Substitutions in an antibody Fv modelled against a Penaeus homeobox protein

The target is a putative PKNOX2-like homeobox protein from Penaeus, possibly a single domain of it. All structures and binding outcomes here are computational estimates, and none has been measured.

Target: MNASLSASDSRRRTHQHPREAIEVLTAWLTEHRDHPYPDDDQKASLVRRTGLSTQQVGHWFTNARRRLLPKLRADLTKE

Starting Fv: VH: QVQLTESGPGLVAPSQSLSITCTVSGFSLTLSMIHWVRQPPGKGLEWLVVIYGSGSAIYNSALKSRLSISKDNSKSQVFLKMNSLQTDDTAMYYCARGFDMQYWGQGTTLTVSS VL: DIELTQSPATLSVTPGDSVSLSCRASQSVSKLLHWYQQKSHESPRLLIKYASTLESGIPSRFSGSGSGTDFTLSINSVETEDFGMYFCQQSLDTHYTFGGGTKLEIK

A model of the two together, with the target as the first chain:
């Protein structure tokens, strides 16, 4: 899951901690689980909030949709 | 079902401190962000702070010197503290869950008056 | 801070009328603009997210449009339950801001 994000590479330029970046992205994914594809404007906002690059945000979502999203959907439907 | 409920002291004197609590159910605080937003009587909404699942927080810069936020995940509670209250801090205080603020509590009224 | 200016401050209409509410941002927020309804003595209710996406459970008579600095909330054929306050909110960055609101009231 988080192995695809290089926290050390991204946080050097923005002072963003990798854990906080992942929390923002995970919250977005959880809340948009029915359409888990941020458009360009949403991605730009996520870039601003996390300090990650556009490419890093895109790669995170590609991996998260495969590895995290199925578990999130299963857990949230158990409520 | 997702629920948020605010509670607080109701009436506080100027220069005192506020402590209000958001009690949540139907979701885990470890995976959710919680916002505090206030609304003075008859006026608009002002965003105050967000706390993330980790406990990290980002504050409204105009109020940062007077605000602190914390939480207790095991009690499903988020705590907002505001120091040096003034009469213009009189407002309804809401907690709201999520990136899109889809879920709101019913609010708790704070009146700051002698 | 990104300032959101809503106009008009008050709209007086008869049920069945169609209306448009305006929100103008002090700088571009792209499509990161959201609309809330707040009835008397209630908390805000999310109606429209990302300028034009209708939130689940919101009637289709509500719609949103715009991008950049100029945004519109439209209500086609206002119903009696629609009267109340409407706020816009931007989420370009973590510091969210809200407009001052438009009151929709019965004529």
């Amino acid at each position: 899951m988080n192995a695809s994000l290089s926290a050390s590479d991204s946080r050097r330029r923005t002072h963003q901690h990798p854990r906080e970046a992942i929390e923002v992205l995970t919250a977005w994914l959880t809340e948009h689980r029915d359409h888990p594809y941020p458009d360009d404007d949403q991605k730009a906002s996520l870039v601003r909030r996390t300090g990650l690059s556009t490419q890093q945000v895109g790669h995170w979502f590609t991996n998260a949709r495969r590895r995290l999203l199925p578990k999130l959907r299963a857990d949230l439907t158990k409520e | 079902q997702v629920q948020l409920t605010e509670s607080g002291p109701g009436l506080v004197a100027p220069s005192q401190s506020l402590s209000i609590t958001c009690t949540v159910s139907g979701f885990s605080l470890t995976l959710s962000m919680i916002h505090w937003v206030r609304q003075p009587p008859g006026k608009g909404l002002e965003w105050l702070v967000v706390i993330y699942g980790s406990g990290s927080a980002i504050y409204n810069s105009a109020l940062k010197s007077r605000l602190s936020i914390s939480k207790d995940n095991s009690k499903s509670q988020v705590f907002l503290k505001m120091n040096s209250l003034q009469t213009d801090d009189t407002a309804m205080y809401y907690c709201a869950r999520g990136f899109d603020m889809q879920y709101w509590g019913q609010g708790t009224t704070l009146t700051v008056s002698s | 801070d990104i300032e959101l200016t809503q106009s008009p401050a008050t709209l007086s209409v008869t049920p069945g009328d169609s209306v448009s509410l305006s929100c103008r941002a002090s700088q571009s927020v792209s499509k990161l603009l959201h609309w809330y309804q707040q009835k008397s003595h209630e908390s805000p209710r999310l109606l429209i997210k990302y300028a034009s996406t209708l939130e689940s459970g919101i009637p289709s008579r509500f719609s949103g449009s715009g991008s950049g600095t100029d945004f519109t909330l439209s209500i086609n054929s206002v119903e009696t339950e629609d009267f109340g306050m409407y706020f816009c909110q931007q989420s370009l960055d973590t510091h969210y801001t809200f407009g001052g609101g438009t009151k929709l009231e019965i004529k």

Numbering runs sequentially along each chain. The starting design, our first reference, sits on a largely helical surface. Heavy-chain Tyr52 and Ser54 meet target Val24 and Glu23 respectively, while heavy-chain Phe99 rests against target Trp28, Glu31, Leu46 and Arg49. The light chain covers target Asp41, Gln42, Ser45, Arg48 and Arg49, mainly through CDR-L1 and CDR-L3.

With asparagine in place of both heavy-chain Ser54 and light-chain Ser30, the predicted interface is much worse than the reference's. The serines contact target Glu23 and Asp41 respectively. The mutant has no reliable placement, so its contacts offer no explanation.

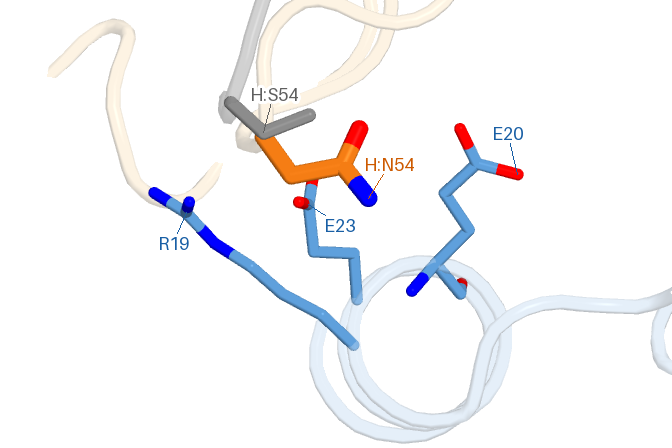
Asparagine replacing heavy-chain Ser54, overlaid on the reference pose near target Arg19, Glu20 and Glu23, with the old side chain gray, the new orange and target residues blue. The close-ups each come from a single predicted structure, whose polar contacts are dashed; the description keeps to bonds found in a majority of the models.

The predicted effect of lysine in place of heavy-chain Tyr52, with glycine in place of light-chain Tyr50, is strongly detrimental. The rings lie against target Val24 and Gln42 respectively. Removing both may cost too much packing, though no dependable pose emerges to show it.

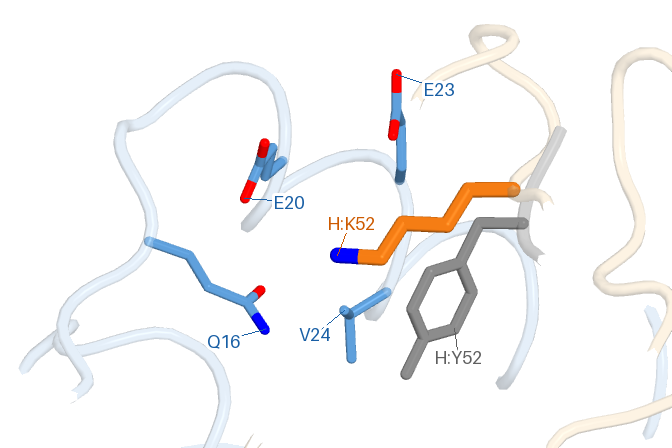
Lysine replacing heavy-chain Tyr52, with target Glu20, Glu23 and Val24.

Introducing tryptophan, arginine and leucine in place of heavy-chain Ser56, Gly98 and Phe99, plus isoleucine in place of light-chain Ser30, is expected to lower binding sharply. The mutant cannot be positioned with confidence. Losing the well-surrounded Phe99 ring is a plausible cause, but only one of four.

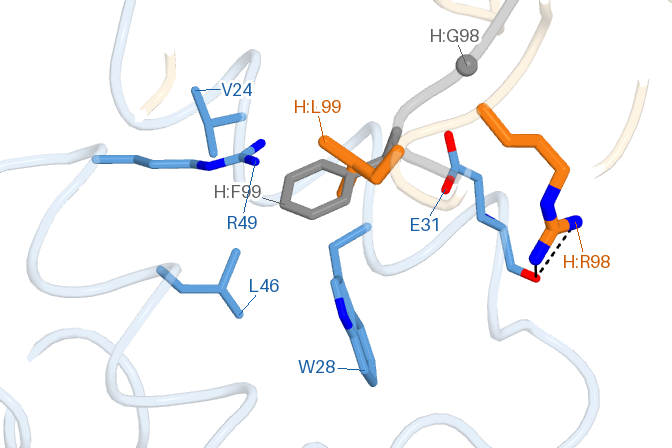
Arginine and leucine replacing heavy-chain Gly98 and Phe99, with target Trp28, Glu31, Leu46 and Arg49.

Valine in place of heavy-chain Ile58 gives predicted binding about equivalent to the reference. Isoleucine has no consistent target contact and valine only grazes target Glu20, so the missing methyl group probably matters little. Ile58 stays.

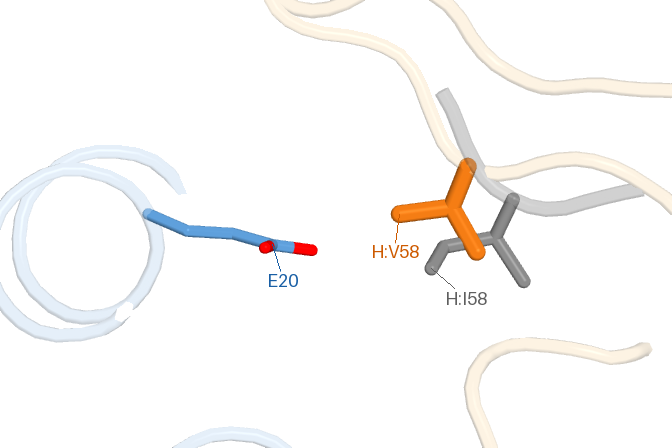
Valine replacing heavy-chain Ile58, with target Glu20.

Glutamate in place of light-chain Ser30 is predicted to reduce affinity. It trades contact with target Asp41 for a salt bridge to target Arg48, but light-chain Ser91 and Leu92 lose their backbone hydrogen bonds to the target. The new charge pair seems not to repay that disturbance of CDR-L3.

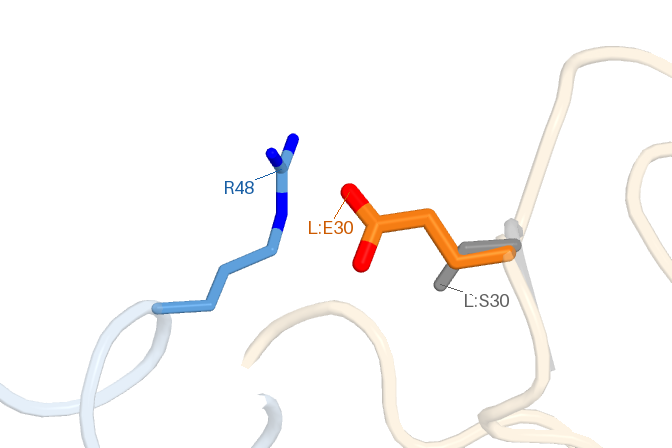
Glutamate replacing light-chain Ser30 near target Arg48, with the old binder overlaid on the new pose.

The mutant with threonine in place of heavy-chain Asp100 and tyrosine in place of light-chain Ser91 is expected to bind far less tightly. Asp100 only skims the target, whereas Ser91 makes backbone hydrogen bonds with target Ser45 and Arg49. A ring might crowd that approach, but the new pose is too uncertain to tell.

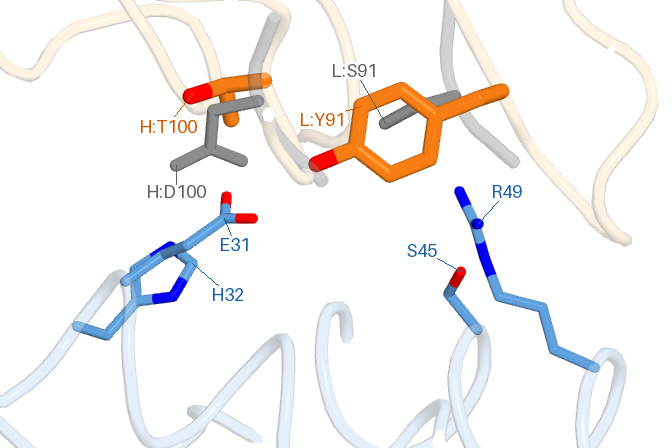
Threonine replacing heavy-chain Asp100 and tyrosine replacing light-chain Ser91, overlaid on the reference pose near target Glu31, His32, Ser45 and Arg49.

With aspartate in place of light-chain Leu92, the modelled interface is likely worse. Aspartate forms a salt bridge with target Arg48, but neighboring light-chain Asp93 loses its own, and the backbone hydrogen bonds from positions 91 and 92 to target Ser45 disappear. The second acid appears merely to take over an existing pairing.

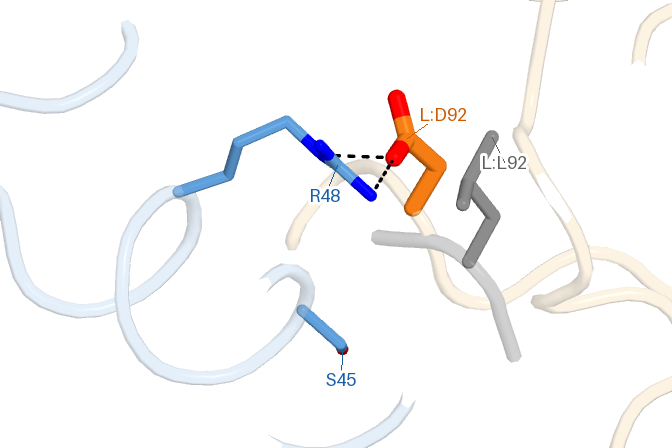
Aspartate replacing light-chain Leu92, with target Ser45 and Arg48.

The computed effect of leucine and methionine in place of light-chain Tyr50 and Thr94 is detrimental. Leucine still touches target Gln42, and methionine lies against target Arg49, which threonine hardly reaches. These contacts do not explain the decline.

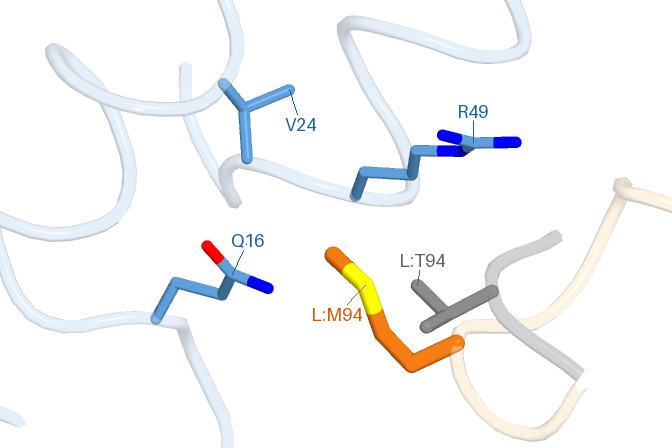
Methionine replacing light-chain Thr94, with target Gln16, Val24 and Arg49.

Introducing glutamate and tyrosine in place of heavy-chain Ser54 and Gly98, with tyrosine and tryptophan in place of light-chain Leu32 and Thr94, is predicted to lower binding greatly. No trustworthy pose results. An acid replacing the serine beside target Glu23 could be repelled, and three added rings could crowd the interface.

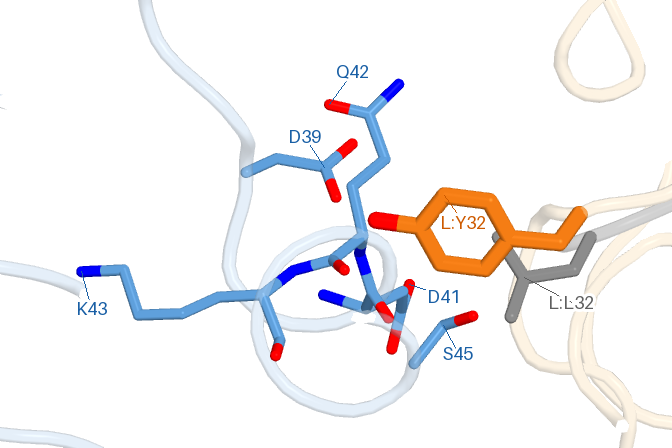
Tyrosine replacing light-chain Leu32, overlaid on the reference pose near target Asp41, Gln42 and Ser45.

Glutamine in place of heavy-chain Tyr52 comes out far weaker in predicted binding. This substitution alone leaves the Fv without a settled pose, suggesting that a flexible amide cannot stand in for the ring against target Val24.

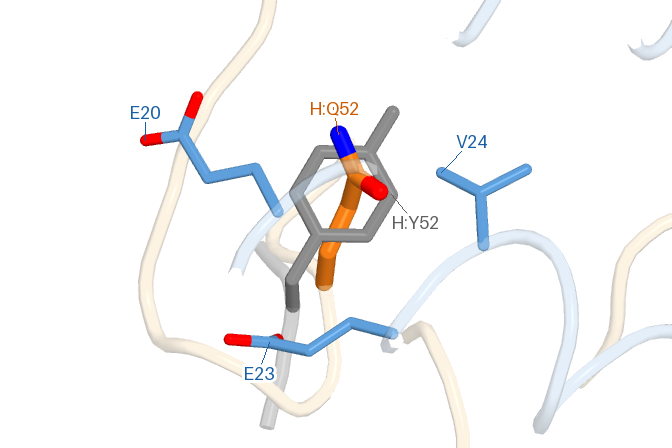
Glutamine replacing heavy-chain Tyr52, overlaid on the reference pose near target Glu20, Glu23 and Val24.

Leucine and methionine in place of heavy-chain Gly53 and Ser54 are predicted to enhance affinity. Leucine reaches target Thr26 and Ala27, which glycine does not, and methionine lies along target Glu23. Both make backbone hydrogen bonds to that glutamate, as does heavy-chain Ser56. CDR-H2 seems to gain nonpolar packing while still satisfying the acid. This mutant becomes the reference.

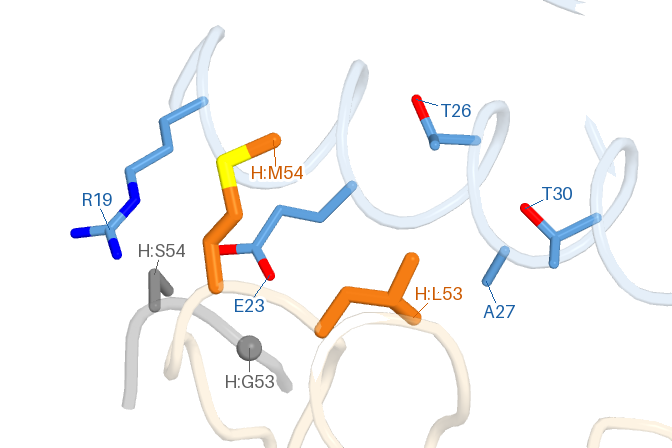
Leucine and methionine replacing heavy-chain Gly53 and Ser54, with target Glu23, Thr26 and Ala27.

The mutant with threonine and tyrosine in place of heavy-chain Tyr52 and Phe99, and tyrosine and arginine in place of light-chain Ser30 and Ser91, is expected to bind much less tightly. Tyr99 adds a hydrogen bond to target Arg49, but Thr52 no longer reaches target Val24, and Arg91 brings positive charge close to target Arg49. Either liability could outweigh the gain.

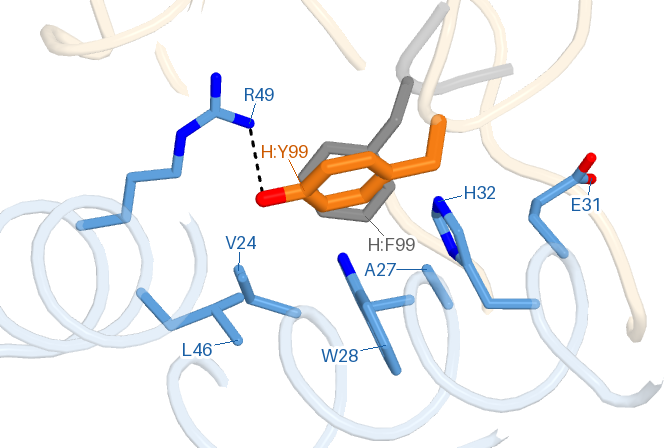
Tyrosine replacing heavy-chain Phe99, with target Trp28, Glu31, Leu46 and Arg49.

With phenylalanine in place of light-chain Leu92, the modelled interface is likely better. The ring keeps leucine's contacts with target Ser45 and Arg48, extends to target Ala44, and preserves the backbone hydrogen bond to Ser45. A broad nonpolar face apparently suits this patch, where aspartate does not. Phe92 joins the reference.

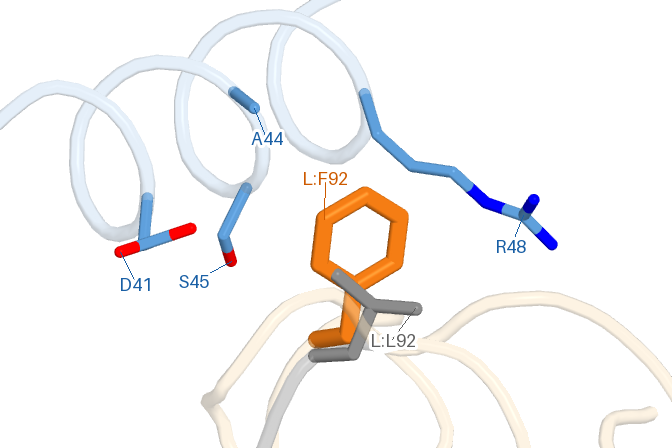
Phenylalanine replacing light-chain Leu92, with target Ala44, Ser45 and Arg48.

The predicted effect of asparagine in place of heavy-chain Leu53, with glycine, arginine and glutamate in place of light-chain Ser30, Leu32 and Thr94, is detrimental. Arg32 forms salt bridges with target Asp39 and Asp41, but Asn53 loses target Thr30, Gly30 gives up a hydrogen bond to target Asp41, and Glu94 scarcely reaches target Arg49. The losses may outweigh the new charge pairs.

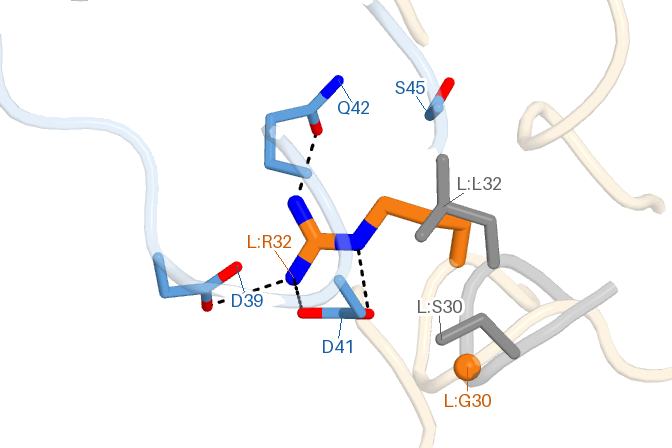
Glycine and arginine replacing light-chain Ser30 and Leu32, with target Asp39, Asp41, Gln42 and Ser45.

Introducing valine, tyrosine and leucine in place of heavy-chain Leu31, Ser32 and Ser56, plus glycine in place of light-chain Ser91, is expected to raise binding. Val31 retains contact with target Thr30 and Leu76, and Tyr32 newly reaches target Glu31. Leu56 trades side-chain hydrogen bonds for contact with target Glu20, keeping its backbone bond to target Glu23. Gly91 remains bonded to target Arg49 but not Ser45. Added packing may be responsible, though no substitution is isolated. All four enter the reference.

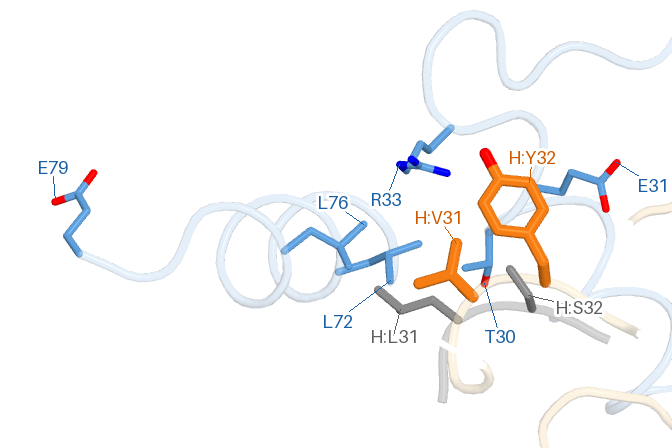
Valine and tyrosine replacing heavy-chain Leu31 and Ser32, with target Thr30, Glu31 and Leu76.

Serine in place of heavy-chain Tyr32, Met54 and Leu56 and light-chain Gly91 gives weaker predicted binding. Ser91 regains its bond to target Ser45, and Ser54 and Ser56 hydrogen-bond to target Glu23. However, the old packing against target Glu20, Glu23 and Glu31 goes, along with three backbone bonds to Glu23. Small polar groups seem a poor exchange for these contacts.

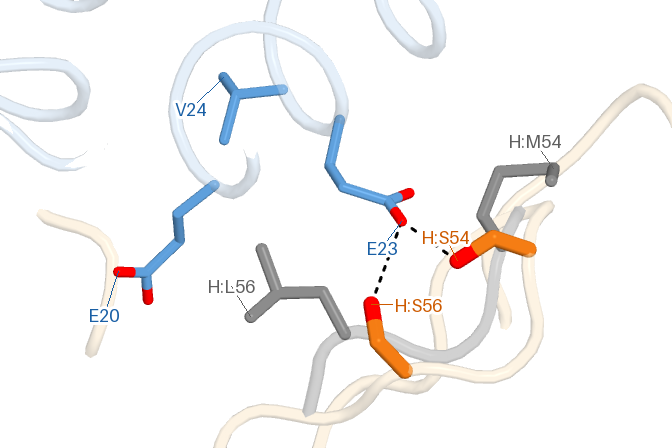
Serine replacing heavy-chain Met54 and Leu56, with target Glu20, Glu23 and Val24.

Lysine in place of both light-chain Ser30 and Gly91 is predicted to reduce affinity. Lys30 loses serine's hydrogen bond to target Asp41 without forming a salt bridge, while Lys91 adds a backbone bond to target Ser45. Heavy-chain Val31 and Leu53 both lose target Thr30, hinting at an unhelpful shift across the interface. The reference stands.

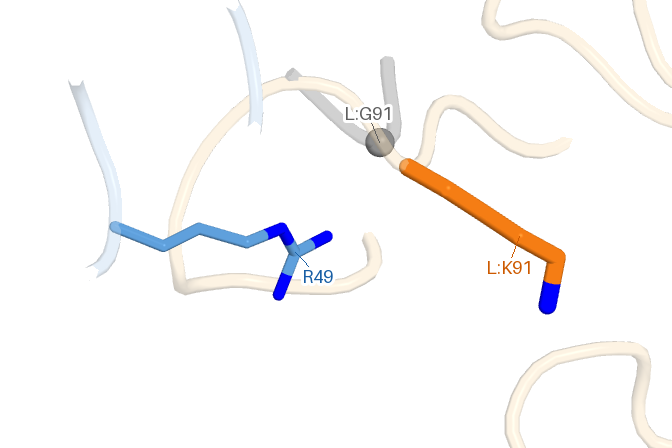
Lysine replacing light-chain Gly91, with target Arg49.

The best design carries heavy-chain Val31, Tyr32, Leu53, Met54 and Leu56 with light-chain Gly91 and Phe92. Its interface is modelled confidently, and its predicted binding is far better than the starting design's.

Final Fv: VH: QVQLTESGPGLVAPSQSLSITCTVSGFSLTVYMIHWVRQPPGKGLEWLVVIYLMGLAIYNSALKSRLSISKDNSKSQVFLKMNSLQTDDTAMYYCARGFDMQYWGQGTTLTVSS VL: DIELTQSPATLSVTPGDSVSLSCRASQSVSKLLHWYQQKSHESPRLLIKYASTLESGIPSRFSGSGSGTDFTLSINSVETEDFGMYFCQQGFDTHYTFGGGTKLEIK

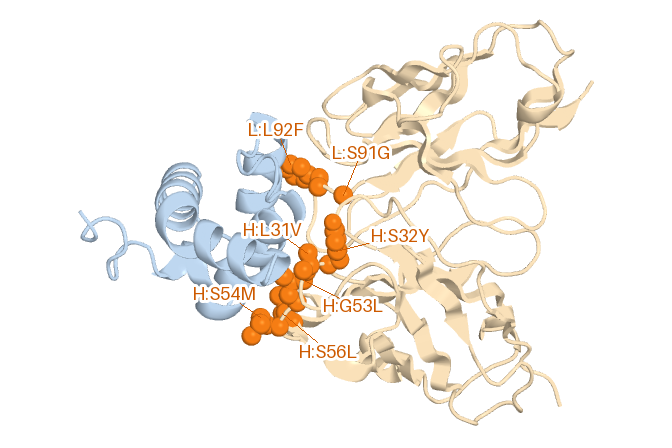
The final complex, with the target pale blue, the binder pale orange and side chains that differ from the start as orange spheres.

The predictions favor aromatic and nonpolar packing supported by backbone hydrogen bonds. In the heavy chain, they favor tyrosine at 52 against target Val24, and nonpolar side chains at 53, 54 and 56 along the helix from target Glu20 to Thr30, with the loop backbone holding Glu23. Phe99 covers target Trp28 and Glu31, with Tyr32 also meeting Glu31, although neither is tested alone.

In the light chain, they favor phenylalanine at 92 over target Ala44, Ser45 and Arg48, with Asp93 paired to Arg48 and Tyr96 bonded to Arg49. Serine at 30 and a small residue at 91 look safest, though most of that evidence comes from combined substitutions. The predictions argue against removing the heavy-chain Tyr52 ring, putting bulk or positive charge at light-chain 91, and adding acids at light-chain 30 or 92, where a new salt bridge comes at the expense of CDR-L3's backbone hydrogen bonds.